Student: The target is the Toprim domain of DNA primase DnaG from Methanococcus maripaludis: DSIIVVEGRADVLNLLRCGIKNTVAVEGTSVPKSIMELTKKKTTTAFTDGDRGGELILKELLQTCDIDYVARAPY

The starting binder is a nanobody: EVQLVESGGGVVQPGGSLRLSCAASGFTVSSLQMYWYRQAAGIERELIASIGFDGGTKYVDSVKGRFTISRDNSENTMYLQMNSLRAEDTGLYYCAARSRYYRVPYSGEPGYWGQGTLVTVSS

Predicted complex (target, then binder):
Amino acid sequence: DSIIVVEGRADVLNLLRCGIKNTVAVEGTSVPKSIMELTKKKTTTAFTDGDRGGELILKELLQTCDIDYVARAPY
Amino acid sequence: EVQLVESGGGVVQPGGSLRLSCAASGFTVSSLQMYWYRQAAGIERELIASIGFDGGTKYVDSVKGRFTISRDNSENTMYLQMNSLRAEDTGLYYCAARSRYYRVPYSGEPGYWGQGTLVTVSS
């Protein structure tokens, strides 16, 4: 009943190594409408890197999606 | 700048009801994603309900079915209707908000917070 939105496919694979399977990746320059709709229904964590790329994706997610929690990868 | 002021807290017996209000100024509530958090003594503040930009609502399992978040654009106010209250619902209740267009904090936490209103459930 929850999802974790990540930047890309590498993040999905890294979380899978930790046993976390309920992830979706943006994979582009803008957030897909399908992800926007999921965040309206499911408790959503935005999980991004702490670098400039992660900051830009997080800003886009916060502006376009219903984000409940924010988490940052160490860097 | 958005300001949030909670009201409606008080003392109530188990099984009772309370309605909390969060009056917003500076922006219309329809332009905000808004949240209710609660903090029990000795515990981290926890998100319990949210209402999205388009009015969609989400709840944590512990309050689902008992609490209802809503908003009234004409009053520029968000509400939390709390029914079937239990002792574990005792705590300080905060409203919080984020704006789509202004003040996007690096941390990703909601950028605007009220002062909190105390709810005590005891017999």
């Amino acid at each position: 009943d929850s999802i974790i939105v990540v930047e890309g496919r590498a993040d999905v694979l890294n979380l899978l190594r930790c046993g976390i399977k309920n992830t979706v990746a943006v994979e582009g320059t803008s957030v897909p409408k399908s992800i926007m709709e999921l965040t309206k229904k499911k408790t959503t964590t935005a999980f991004t890197d702490g670098d400039r790329g992660g900051e830009l994706i997080l800003k886009e997610l916060l502006q376009t999606c219903d984000i409940d929690y924010v988490a940052r990868a160490p860097y | 700048e958005v300001q949030l002021v909670e009201s409606g807290g008080g003392v109530v017996q188990p099984g009772g009801s309370l309605r909390l209000s969060c009056a917003a100024s500076g922006f219309t509530v329809s332009s905000l994603q808004m949240y209710w958090y609660r903090q029990a003594a000795g515990i981290e503040r926890e998100l319990i309900a949210s209402i999205g930009f388009d009015g969609g609502t989400k709840y944590v399992d512990s309050v689902k079915g008992r609490f209802t978040i809503s908003r009234d654009n004409s009053e520029n106010t968000m509400y939390l209707q709390m029914n079937s209250l239990r002792a574990e619902d005792t705590g300080l209740y905060y409203c919080a908000a984020r704006s789509r267009y202004y003040r996007v904090p690096y941390s990703g936490e909601p950028g605007y917070w009220g002062q909190g209103t105390l709810v005590t459930v005891s017999s």

Where do they meet?

Tutor: The site centers on the target's C65 to D68 loop, neighboring strands, and helices carrying K40 and E55 to T64. All three binder CDRs and some framework residues reach it. Every structure and binding outcome here is computed, not measured.

Student: Binder R98, in CDR3, rests against target L62. What's the verdict on R to M at position 98?

Tutor: Unfavorable: weaker predicted binding. No reliable pose emerges, which suggests that a nonpolar chain cannot replace arginine's charged tip.

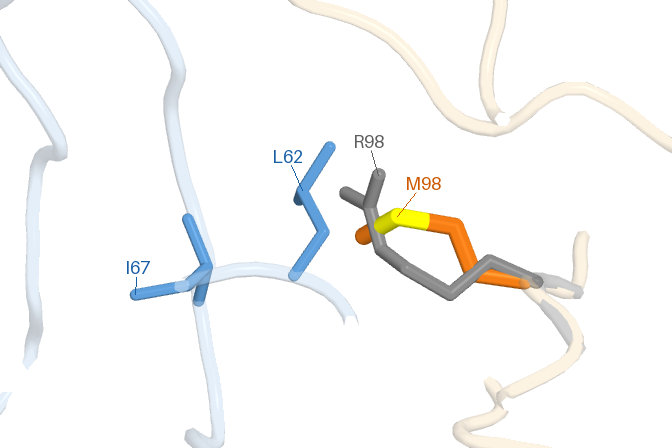
R to M at position 98, overlaid on the earlier pose near target L62 and I67, with the old side chain gray, the new orange and target residues blue. In every panel, a dashed line is a polar contact in that particular model; the description keeps to bonds found in a majority of the models.

Student: Binder D54, in CDR2, forms a salt bridge with target K40 but sits near the negative D66. Does D to Y at position 54 outperform the best design so far?

Tutor: No, predicted performance is on par. Tyrosine only grazes K40, and binder R100 loses its hydrogen bond to target Q63. Relief from repulsion may offset the lost bonds.

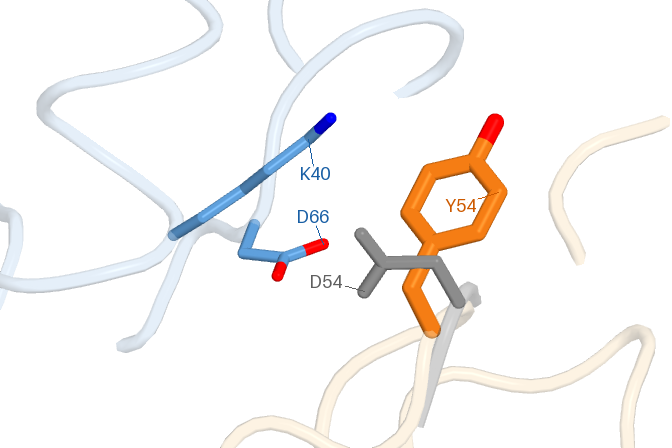
D to Y at position 54, near target K40 and D66.

Student: Returning to the arginine against target L62, how should R to L at position 98 rank?

Tutor: Below the starting design, by prediction. Its placement is uncertain, and a hydrophobic partner for L62 again seems insufficient.

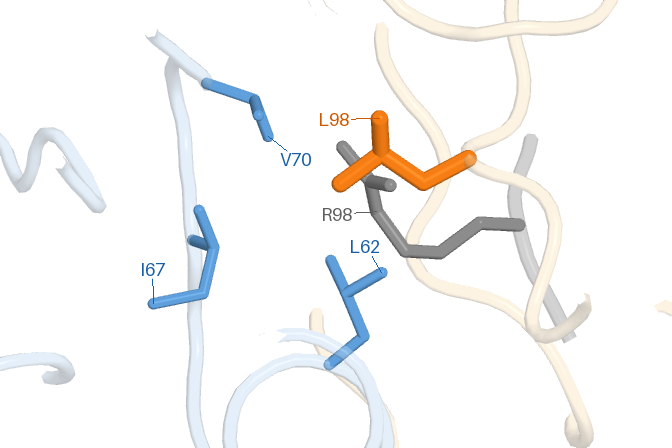
R to L at position 98, near target L62, I67 and V70.

Student: Binder Y106, in CDR3, hydrogen-bonds through its backbone to target R72. Is Y to H at position 106 predicted to bind better?

Tutor: No, predicted comparable. Histidine keeps that bond and adds another to R72, perhaps gaining little over bonding with water.

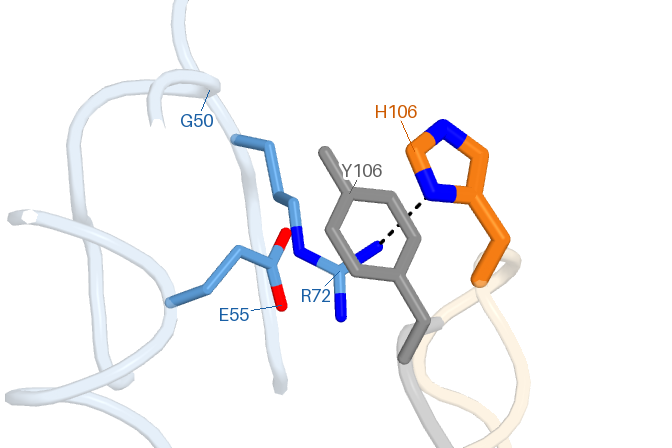
Y to H at position 106, near target E55 and R72.

Student: Binder F53 brushes target L62, C65 and D66, while binder R100 bonds to Q63's backbone. Might F to Y at position 53 with R to L at position 100 bind more poorly?

Tutor: Yes, poorer binding is expected, with no dependable pose. Leucine's side chain cannot donate that hydrogen bond, though either mutation could be responsible.

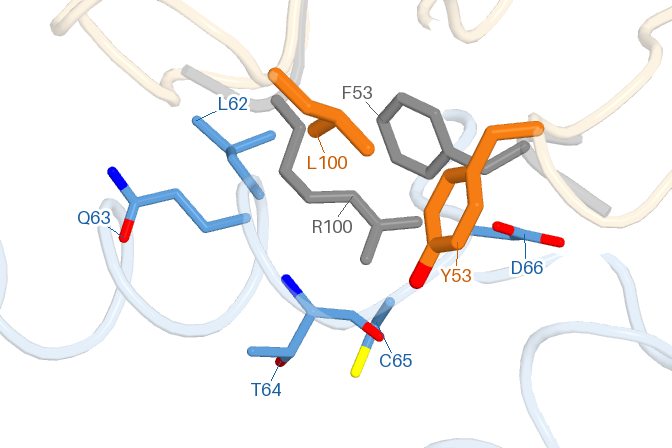
F to Y at position 53 and R to L at position 100, overlaid on the earlier pose near target L62 to D66.

Student: Binder K58, in CDR2, bonds to the backbone of target T39, K42 and D66 and pairs with D68. Binder G108 skims target V70. What's the verdict on K to G at position 58 with G to Y at position 108?

Tutor: Unfavorable: weaker predicted binding, and the docking is unclear. Removing lysine's network is a plausible cause, but the bulky tyrosine may contribute.

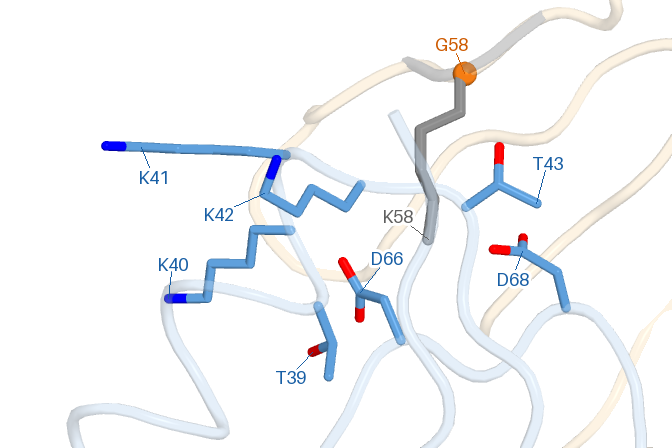
K to G at position 58, overlaid on the earlier pose near target T39, K42, D66 and D68.

Student: Binder D54 still sits by target K40 and D66. Is it correct that D to E at position 54 outperforms the start?

Tutor: Correct, it is predicted to, and it becomes the best design so far. The K40 salt bridge stays and binder F53 gains a backbone bond to D66, though binder K64 loses its salt bridge with target D1. The longer side chain probably holds its charge farther from D66.

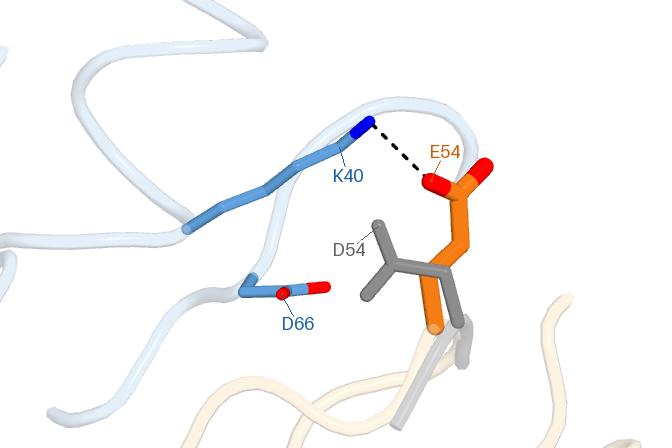
D to E at position 54, near target K40 and D66.

Student: Binder G52 lightly touches target D66, and binder Y106 now lies against E55 while bonding to R72. How should G to R at position 52 with Y to D at position 106 rank?

Tutor: Far below the best design so far in predicted binding, without a trustworthy pose. Arginine may crowd a tight space, or aspartate may repel E55.

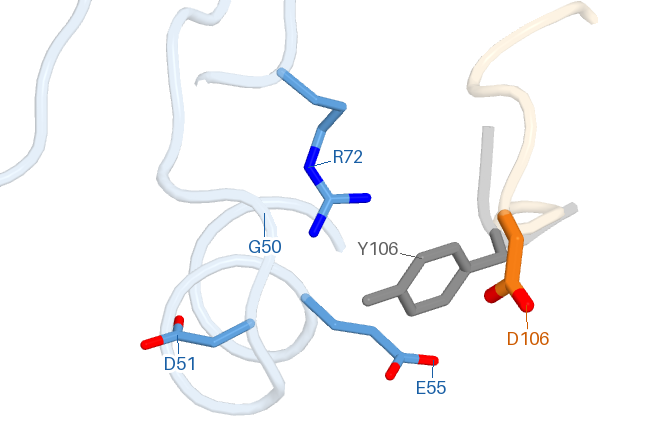
Y to D at position 106, overlaid on the earlier pose near target D51, E55 and R72.

Student: Binder R100, in CDR3, bonds to target Q63's backbone. Is R to Q at position 100 predicted to bind better?

Tutor: No, predicted far worse, and its contacts cannot be assigned. Glutamine can donate hydrogen bonds, so arginine's reach or charge probably matters.

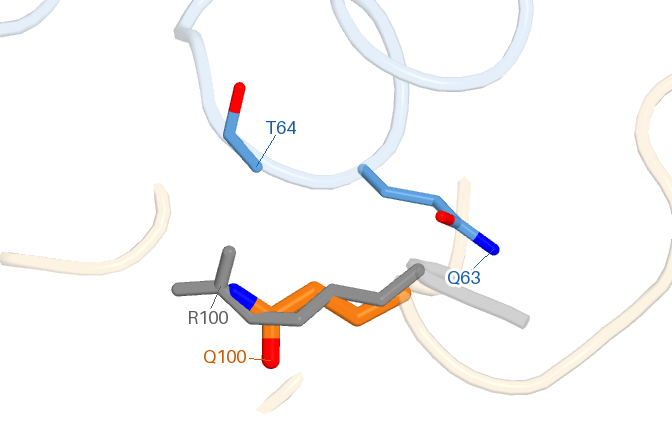
R to Q at position 100, near target Q63 and T64.

Student: Binder K58 still links target T39, K42, D66 and D68. Might K to T at position 58 bind more poorly?

Tutor: Yes, far poorer binding is expected, with no settled pose. Threonine is short and neutral, so it presumably can neither reach those backbone groups nor balance D68's charge.

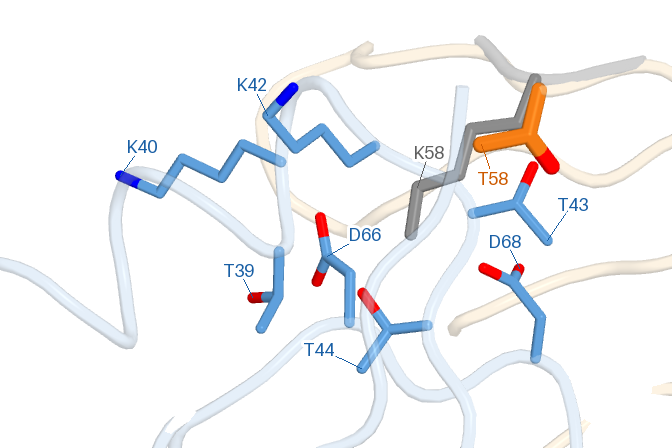
K to T at position 58, overlaid on the earlier pose near target T39, K42, D66 and D68.

Student: Binder P105 has no steady contact, while its neighbor Y106 meets target E55 and R72. What's the verdict on P to G at position 105 with Y to D at position 106?

Tutor: Favorable: stronger predicted binding, so both mutations carry forward. G105's backbone bonds to E55, while D106 makes no lasting contact. Binder Q33 gains a bond to target D68, binder R98 bonds to L62's backbone, and binder K58 settles against K41. Glycine may let CDR3 sit more comfortably, though neither mutation is tested alone.

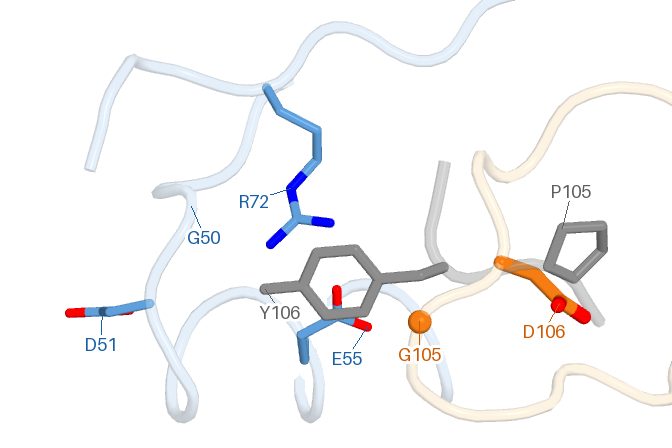
P to G at position 105 and Y to D at position 106, near target E55 and R72.

Student: Binder G52 grazes target D66, and binder F53's backbone bonds to it. Does G to R at position 52 with F to V at position 53 outperform the best design so far?

Tutor: No, it is predicted to underperform badly, with no credible placement. Both variants carrying R52 fare much worse, hinting at crowding, but each includes another mutation.

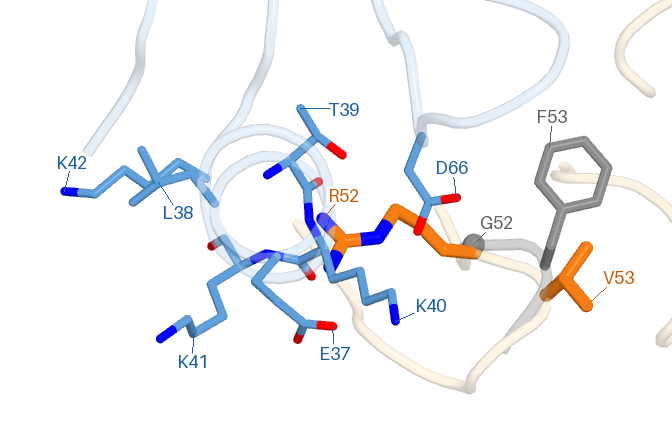
G to R at position 52 and F to V at position 53, overlaid on the earlier pose near target K40 and D66.

Student: Binder R98 bonds to the backbone of target L62 and C65. Binder Y102 bonds to target E55 and lies along L58, K59 and L62. How should R to K at position 98 with Y to V at position 102 rank?

Tutor: Far below the best design so far, by prediction, and the pose is unresolved. Lysine lacks arginine's forked hydrogen-bonding tip, and valine lacks tyrosine's ring and hydroxyl. Either loss could loosen CDR3's hold on the helix.

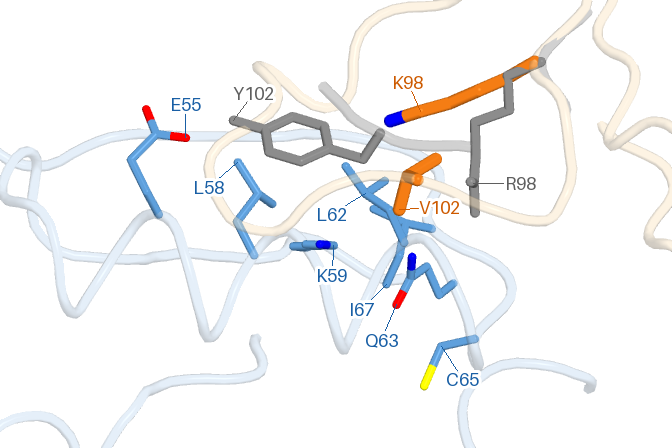
R to K at position 98 and Y to V at position 102, overlaid on the earlier pose near target E55, L58, K59, L62 and C65.

Student: Binder K58 now touches target K41 as well as its earlier partners. With CDR3 changed, is K to T at position 58 predicted to bind better?

Tutor: No, predicted far worse again, with no reliable docking. The contacts gained elsewhere apparently cannot make up for this lysine.

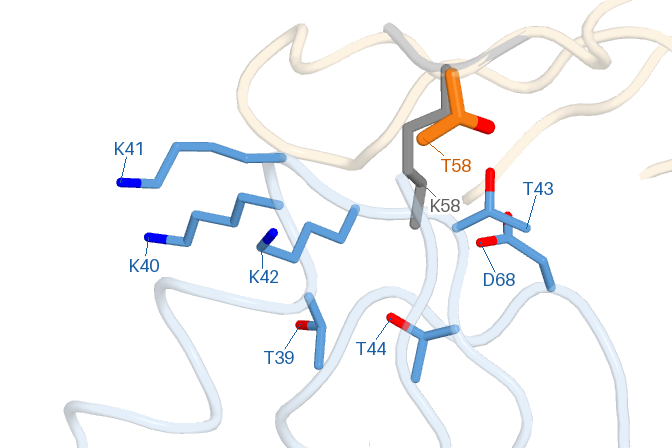
K to T at position 58, overlaid on the earlier pose near target T39, K41, K42 and D68.

Student: Binder R100 now both bonds to and leans on target Q63. Might R to H at position 100 bind more poorly?

Tutor: Yes, much poorer binding is expected, and the placement is uncertain. Histidine is shorter and mostly neutral, again suggesting a need for length or positive charge.

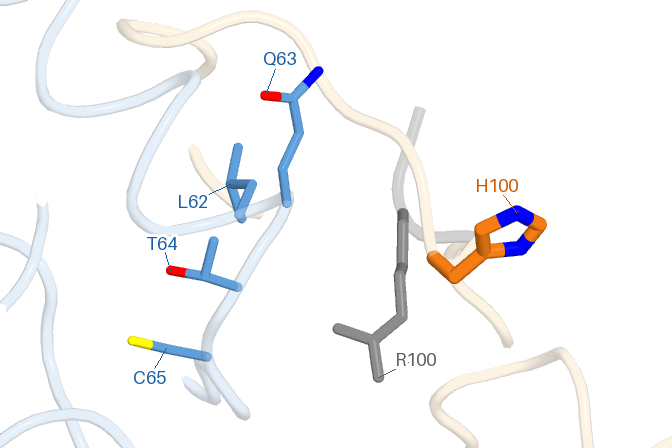
R to H at position 100, overlaid on the earlier pose near target L62 to C65.

Student: Binder E109, in CDR3, has no consistent target contact. What's the verdict on E to L at position 109?

Tutor: Favorable: stronger predicted binding, so it is kept. Leucine only brushes target V70. A nonpolar side chain may suit that neighbor better than a charged one, but so light a contact hardly explains the gain.

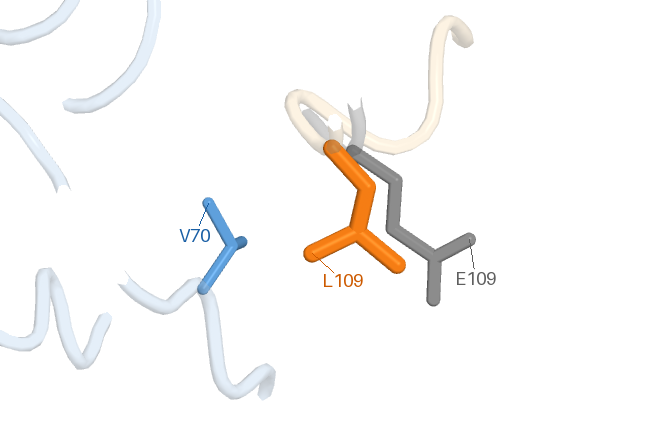
E to L at position 109, near target V70.

Student: Which variant ranks highest overall?

Tutor: The one combining D to E at position 54, P to G at position 105, Y to D at position 106 and E to L at position 109. It is predicted to bind far better than the start, with moderate confidence in its interface.

Its sequence is: EVQLVESGGGVVQPGGSLRLSCAASGFTVSSLQMYWYRQAAGIERELIASIGFEGGTKYVDSVKGRFTISRDNSENTMYLQMNSLRAEDTGLYYCAARSRYYRVGDSGLPGYWGQGTLVTVSS

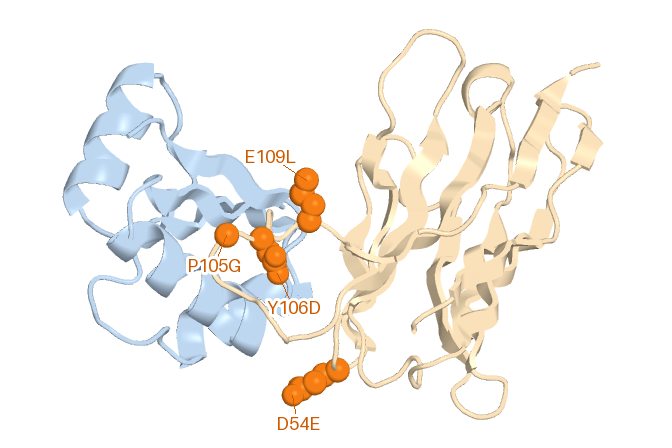
The final complex, with the target pale blue, the binder pale orange and side chains that differ from the start as orange spheres.

Student: What does this target want from a binder?

Tutor: The predictions favor long, positive side chains that reach its exposed backbone. Binder K58 does this while pairing with target D68, and binder R98 and R100 engage the backbone at target L62, C65 and Q63.

Around them, the binder's polar Q33, Y35 and S50 bond to the target's I67 and D68, its nonpolar L47 covers target D68 and Y69, and its aromatic Y102 lies along the helix, though none of these is varied alone. The predictions also favor glutamate at binder position 54 facing target K40, glycine at 105 together with aspartate at 106, and leucine at 109.

They argue against shorter or neutral side chains at binder positions 58, 98 and 100 and, less certainly, against a bulky residue in place of binder G52.